Designing a minibinder for an Algoriphagus DUF4174 protein

A tryptophan in a loop is the landmark of this site on the DUF4174 domain-containing protein from Algoriphagus. Nearby, a helix offers a methionine and an alanine, followed by charged side chains. All structures and binding effects described here come from computation, and none has been measured.

Target sequence: MSFLIFNFILLSLLFSNPKTPKDLVWKHRVLIIQSSELDSVWFQDNLKEDLTDRKLLIFHFQQGTLLKTNFEEKIDSGKFLEKLKNSDEMEYRWALIGLDGGVKNLGKSNPLPLEIFRIIDSMPMRSAEIRKSGK

Starting binder, 81 residues: SSEFSEDISVDRAVEIARERIARSSRSPAAVAKEILERLRDAGVPPQKVTYIGLKIIDEVPGLSPQDRKEIFDAAAESLEK

Predicted starting complex, target first:
């Protein structure tokens, strides 16, 4: 294997397209948060199973910049932040997007995991997931 | 061409279910289960198949409680472990 072929493969990986919320439809639930502060509990190891079980990705933005996420691919931050702008209102702190790609809930104050999990767990789709997993 | 394609919309799938249930002498649950199977065979994502099943329960008129239970069970079976 020549070094030229290896370098071409490596370079092409650097040019992959950033993901948008549309790319996550039917794969993940999405929580988008724009806030100067967010409780560190969201990214603690002891929460990871609860997030994974609900297919939930978290995207924490500050002033338009992605600070932290549990998603491992590049994203188009502008496409995510657009979800916080519903009609003429500009001041939503967070948006929860369902598996169908629709905005399910919006909030004006920093969310905590239990609050978001209760919303997700009330959804009919979540009931079907829980039944299949044997919980 | 094919009525069931990998990228079928939720609304179209529910419309097909409504029409077939209305025209069939078989139970609504039997018709809906067959539709969900065809969606899986067409390559529709498992989560989308389940979602379509739930929408059938919600939007198709005249379903008995037993029909709803059977469709829910079949829809939930579309999910991976």

The binder sets its helix 3 against the target's W26, D100 and M125, and its helix 4 against the target's A128 and R131. Every mutation is made in the binder, and each design is compared with the template, the best design up to that point.

Q: What does K81D do at the binder's C-terminus?

A: The modelled interaction gets stronger. K81 only grazes the target's S133, whereas D81 forms a salt bridge with the target's K132, and binder P45 now rests on W26. An acid probably suits this positively charged stretch of the target better. K81D enters the template.

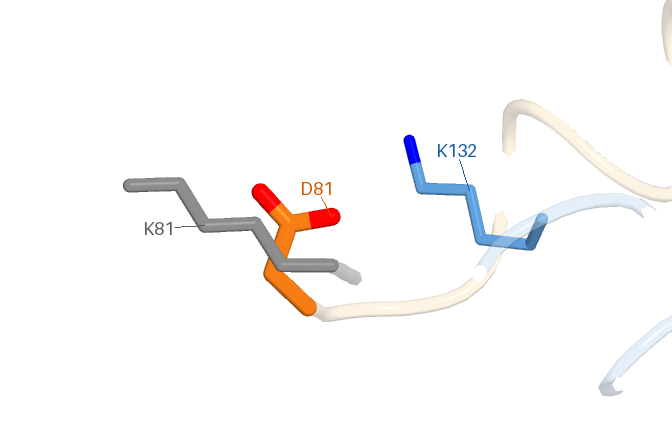
K81D beside target K132, with the old side chain in gray, the new one in orange and target residues in blue. In every panel, a dashed line is a polar contact in that particular model; only those that persist from model to model count as bonds in the text.

Q: What happens with T50W in helix 3 and E77W in helix 4?

A: The design scores far below the template, and no reliable bound arrangement emerges. T50 had packed against the target's M125, and E77 had formed salt bridges with its R131 and K132. Crowding or lost charge pairing could be responsible, but the mutations cannot be judged separately.

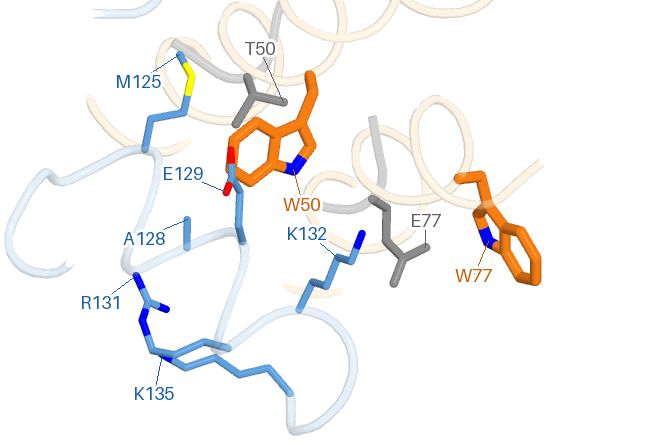
T50W and E77W near target M125, R131 and K132.

Q: How does K48I in helix 3 fare together with F72Q in helix 4?

A: Predicted affinity falls sharply. I48 still lies against the target's W26, as the lysine did, but binder V10 and P45 lose touch with it. F72 had covered the target's S127, A128 and R131, while Q72 reaches only R131. Losing the ring may matter, though either mutation could contribute.

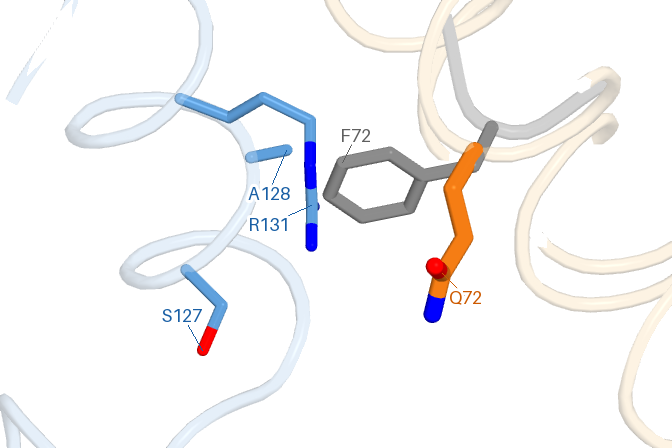
F72Q with target S127, A128 and R131.

Q: And F72L by itself?

A: The modelled interaction gets weaker. Leucine also reaches only the target's R131. Binder A76 loses A128 and R131, P45 leaves W26, and binder K69 comes near the like-charged R131. Hydrophobicity alone seems insufficient, and phenylalanine's broad, flat face may help seat helix 4.

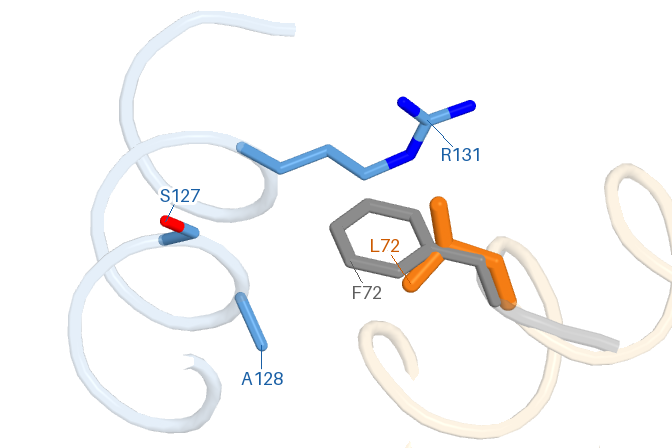
F72L with target S127, A128 and R131.

Q: What about K48E with F72Y?

A: This pair scores far below the template, with no dependable placement on the target. K48E reverses a charge beside the target's W26, and F72Y adds a hydroxyl to the ring that had covered S127, A128 and R131. Either could disturb the fit.

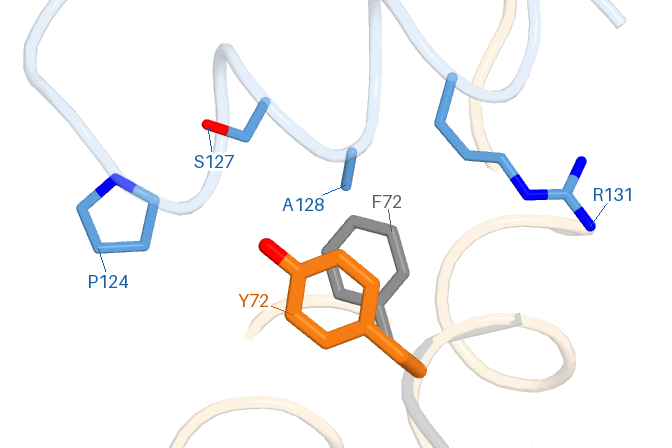
F72Y, laid onto the template's pose, with target P124, S127, A128 and R131.

Q: What does Q47R do in helix 3?

A: Predicted affinity falls steeply. Q47 simply packs on the target's W26. Arginine keeps that contact, hydrogen-bonds to the W26 backbone and reaches M125, but also brings its positive charge up against the target's K55. Meanwhile, binder F72 loses S127, and A76 loses A128 and R131. Repulsion and a shifted helix 4 plausibly outweigh the added contacts.

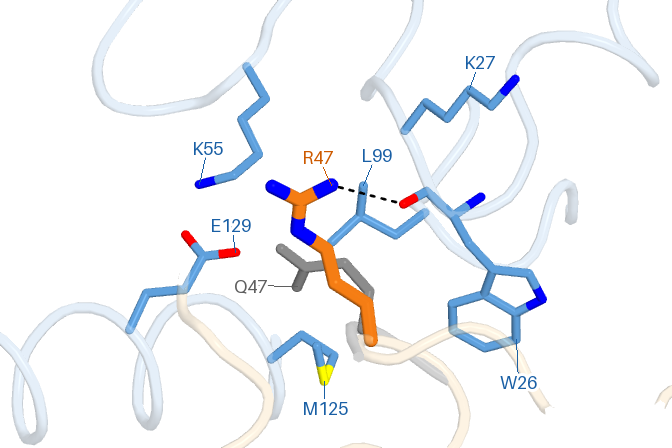
Q47R among target W26, K55 and M125.

Q: How does Q47P fare alongside S78V in helix 4?

A: The modelled interaction gets stronger. P47 packs on the target's W26 as glutamine did, position 78 has no stable target contact before or after, and binder P45 slips off W26. The contacts do not explain the gain. Proline may suit the start of helix 3, but neither mutation is tested alone. Both join the template.

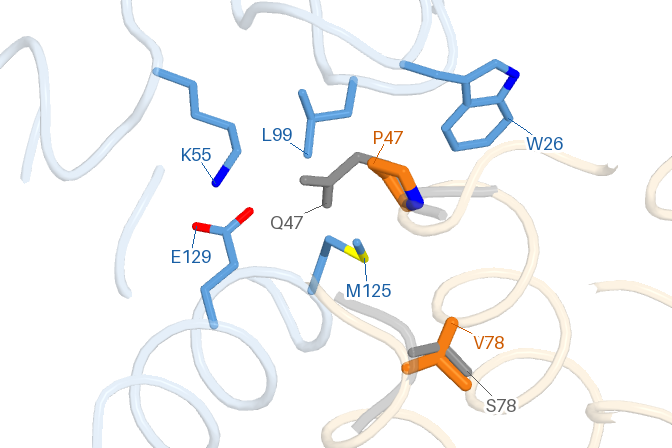
Q47P and S78V, with target W26, K55 and M125.

Q: What does L79H do in the binder's tail loop?

A: It scores below the template. Leucine lies across the target's A128, E129 and K132, while histidine keeps only K132, and the salt bridge from binder E77 to K132 disappears. The polar ring appears to fit this surface less well.

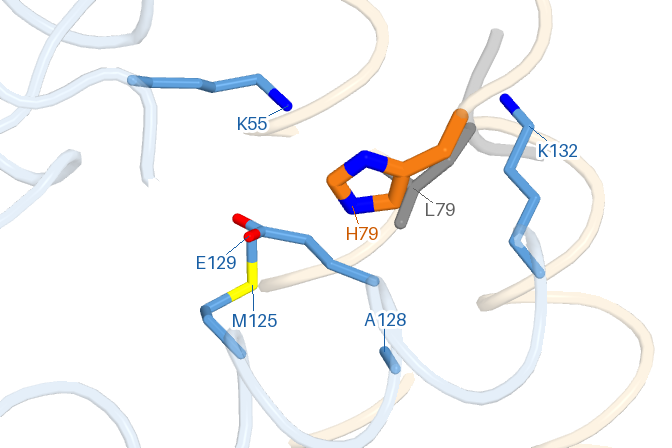
L79H with target A128, E129 and K132.

Q: And L79Y?

A: Predicted affinity falls. Tyrosine packs on the target's K55, M125 and E129 and hydrogen-bonds to E129, but gives up A128 and K132. The new contacts apparently do not make up for leaving leucine's spot.

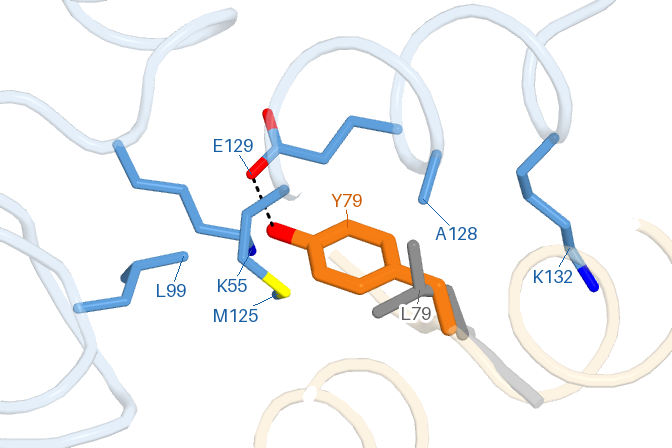
L79Y among target K55, M125, A128, E129 and K132.

Q: What about L79I?

A: The modelled interaction gets weaker, although isoleucine touches the same target residues, A128, E129 and K132. Contacts alone cannot account for this. Isoleucine branches closer to the backbone, and together these substitutions suggest a preference for leucine's particular shape.

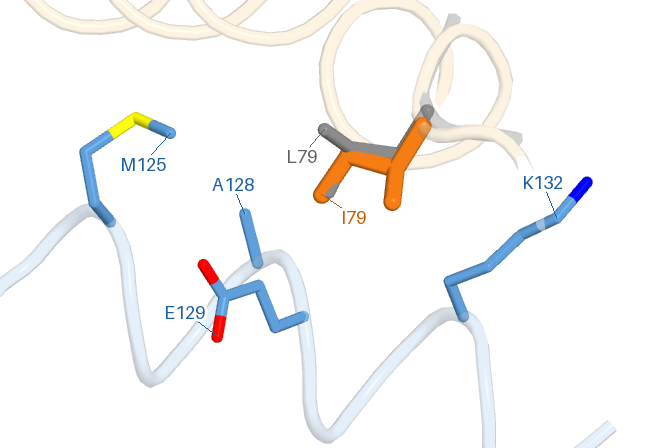
L79I with target A128, E129 and K132.

Q: What does P45V do in the loop before helix 3?

A: Predicted affinity rises. In the template, proline only brushes the target's W26, whereas valine packs against it. A branched nonpolar side chain probably covers the indole ring better. P45V is carried into the template.

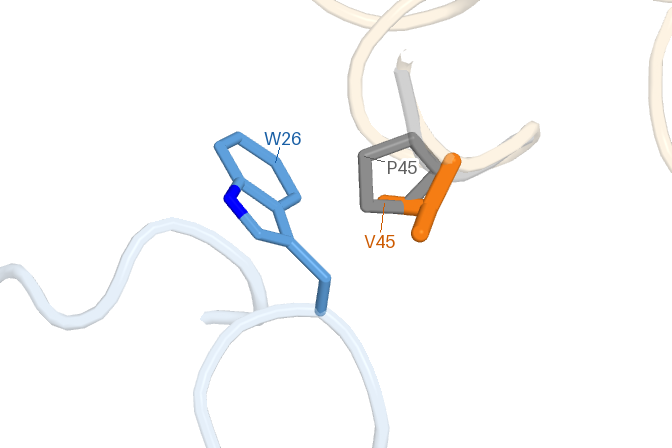
P45V beside target W26.

Q: What happens with A32V in helix 2?

A: The design scores about level with the template. Neither alanine nor valine makes lasting contact with the target, which fits the lack of effect. The template keeps A32.

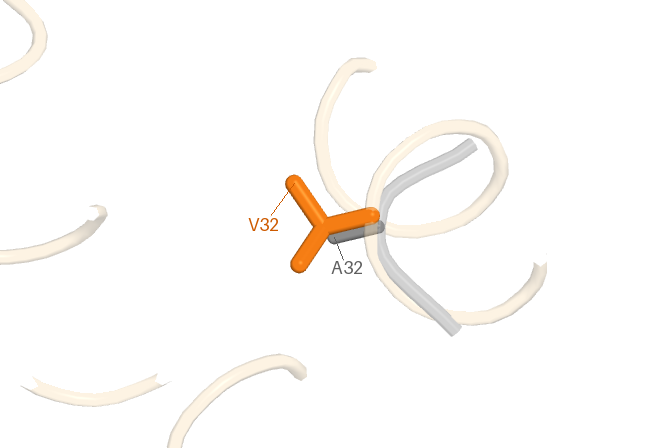
A32V, with no target residue near enough to be drawn.

Q: How does A76R fare in helix 4?

A: The modelled interaction gets much weaker. Alanine sits against the target's A128 and R131, and arginine retains only A128. Binder D73 loses its packing and salt bridge with R131, and F72 loses S127. A long, positive side chain likely crowds and repels the target's arginine.

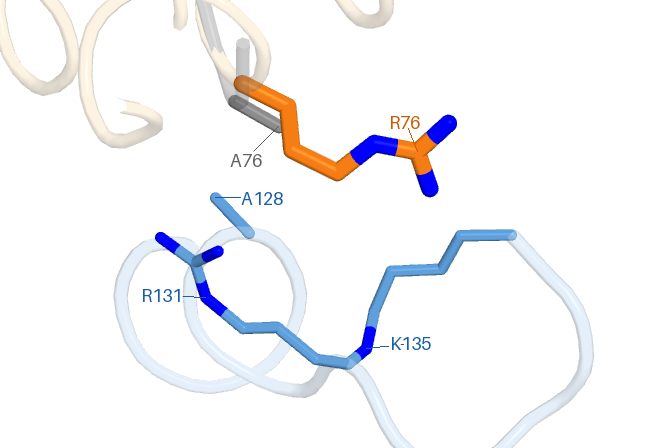
A76R with target A128, R131 and K135.

Q: What does E80K do in the tail loop?

A: Predicted affinity falls. Neither side chain holds a steady contact with the target, but binder E77 loses its salt bridge to the target's K132. The effect may be indirect, with a less negative tail being less suited to this basic patch.

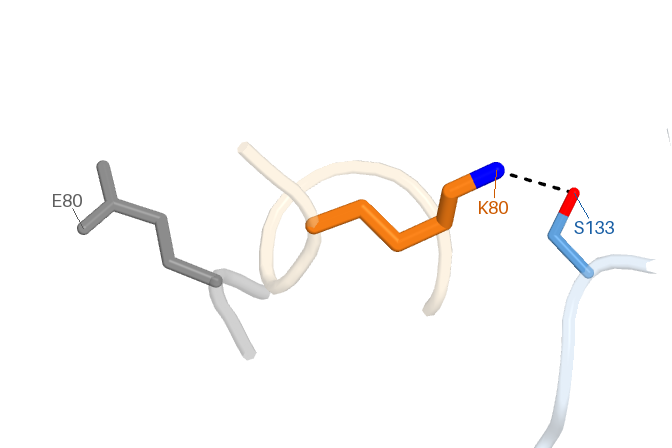
E80K near target S133.

Q: What happens with Y51K in helix 3?

A: It scores far below the template and yields no trustworthy bound structure. Y51 had packed on the target's W26, D100 and M125 and hydrogen-bonded to D100. Lysine could in principle pair with that aspartate, but presumably cannot replace a ring spanning these residues.

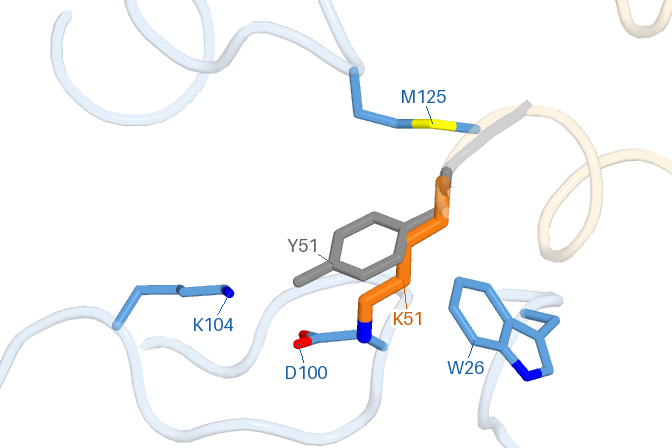
Y51K, laid onto the template's pose, with target W26, D100, K104 and M125.

Q: What about Y51V with A76W?

A: Predicted affinity falls heavily, and the binder's placement is again uncertain. Valine lacks the ring and hydroxyl that met the target's W26, D100 and M125, while tryptophan adds bulk where alanine met A128 and R131. Both fit the earlier losses at these positions, but their shares are unknown.

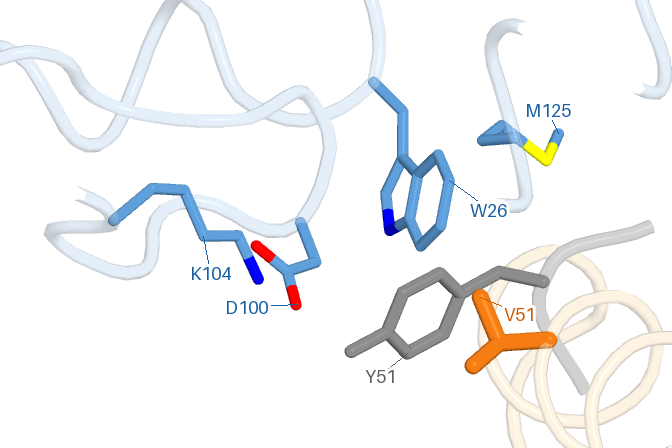
Y51V with target W26, D100, K104 and M125.

The best design overall carries P45V, Q47P, S78V and K81D. It scores far above the starting binder, and its interface is predicted with confidence.

Final sequence: SSEFSEDISVDRAVEIARERIARSSRSPAAVAKEILERLRDAGVVPPKVTYIGLKIIDEVPGLSPQDRKEIFDAAAEVLED

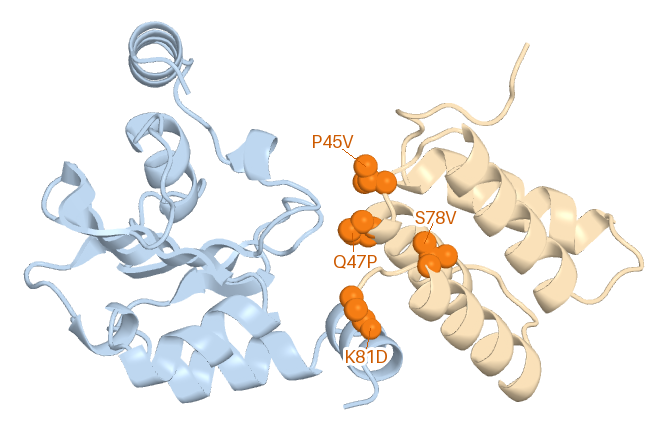
The final complex, with the target in pale blue, the binder in pale orange and side chains that differ from the start as orange spheres.

For this target, the predictions favor covering W26 with binder V10, V45, P47 and K48, with valine preferred to proline at 45. They favor tyrosine at 51, spanning the target's W26, D100 and M125, with T50 and L54 also resting on M125. Along the target's helix, they favor phenylalanine at 72, a small alanine at 76 and leucine at 79.

They also favor acids near the target's R131 and K132. Binder D73 and E77 supply the salt bridges, and acids outscore lysine at 80 and 81, although D81's bridge is not among the final contacts. The changes to avoid are added positive charge at 47, 76 or 80, loss of the rings at 51 or 72, and polar rings or isoleucine at 79.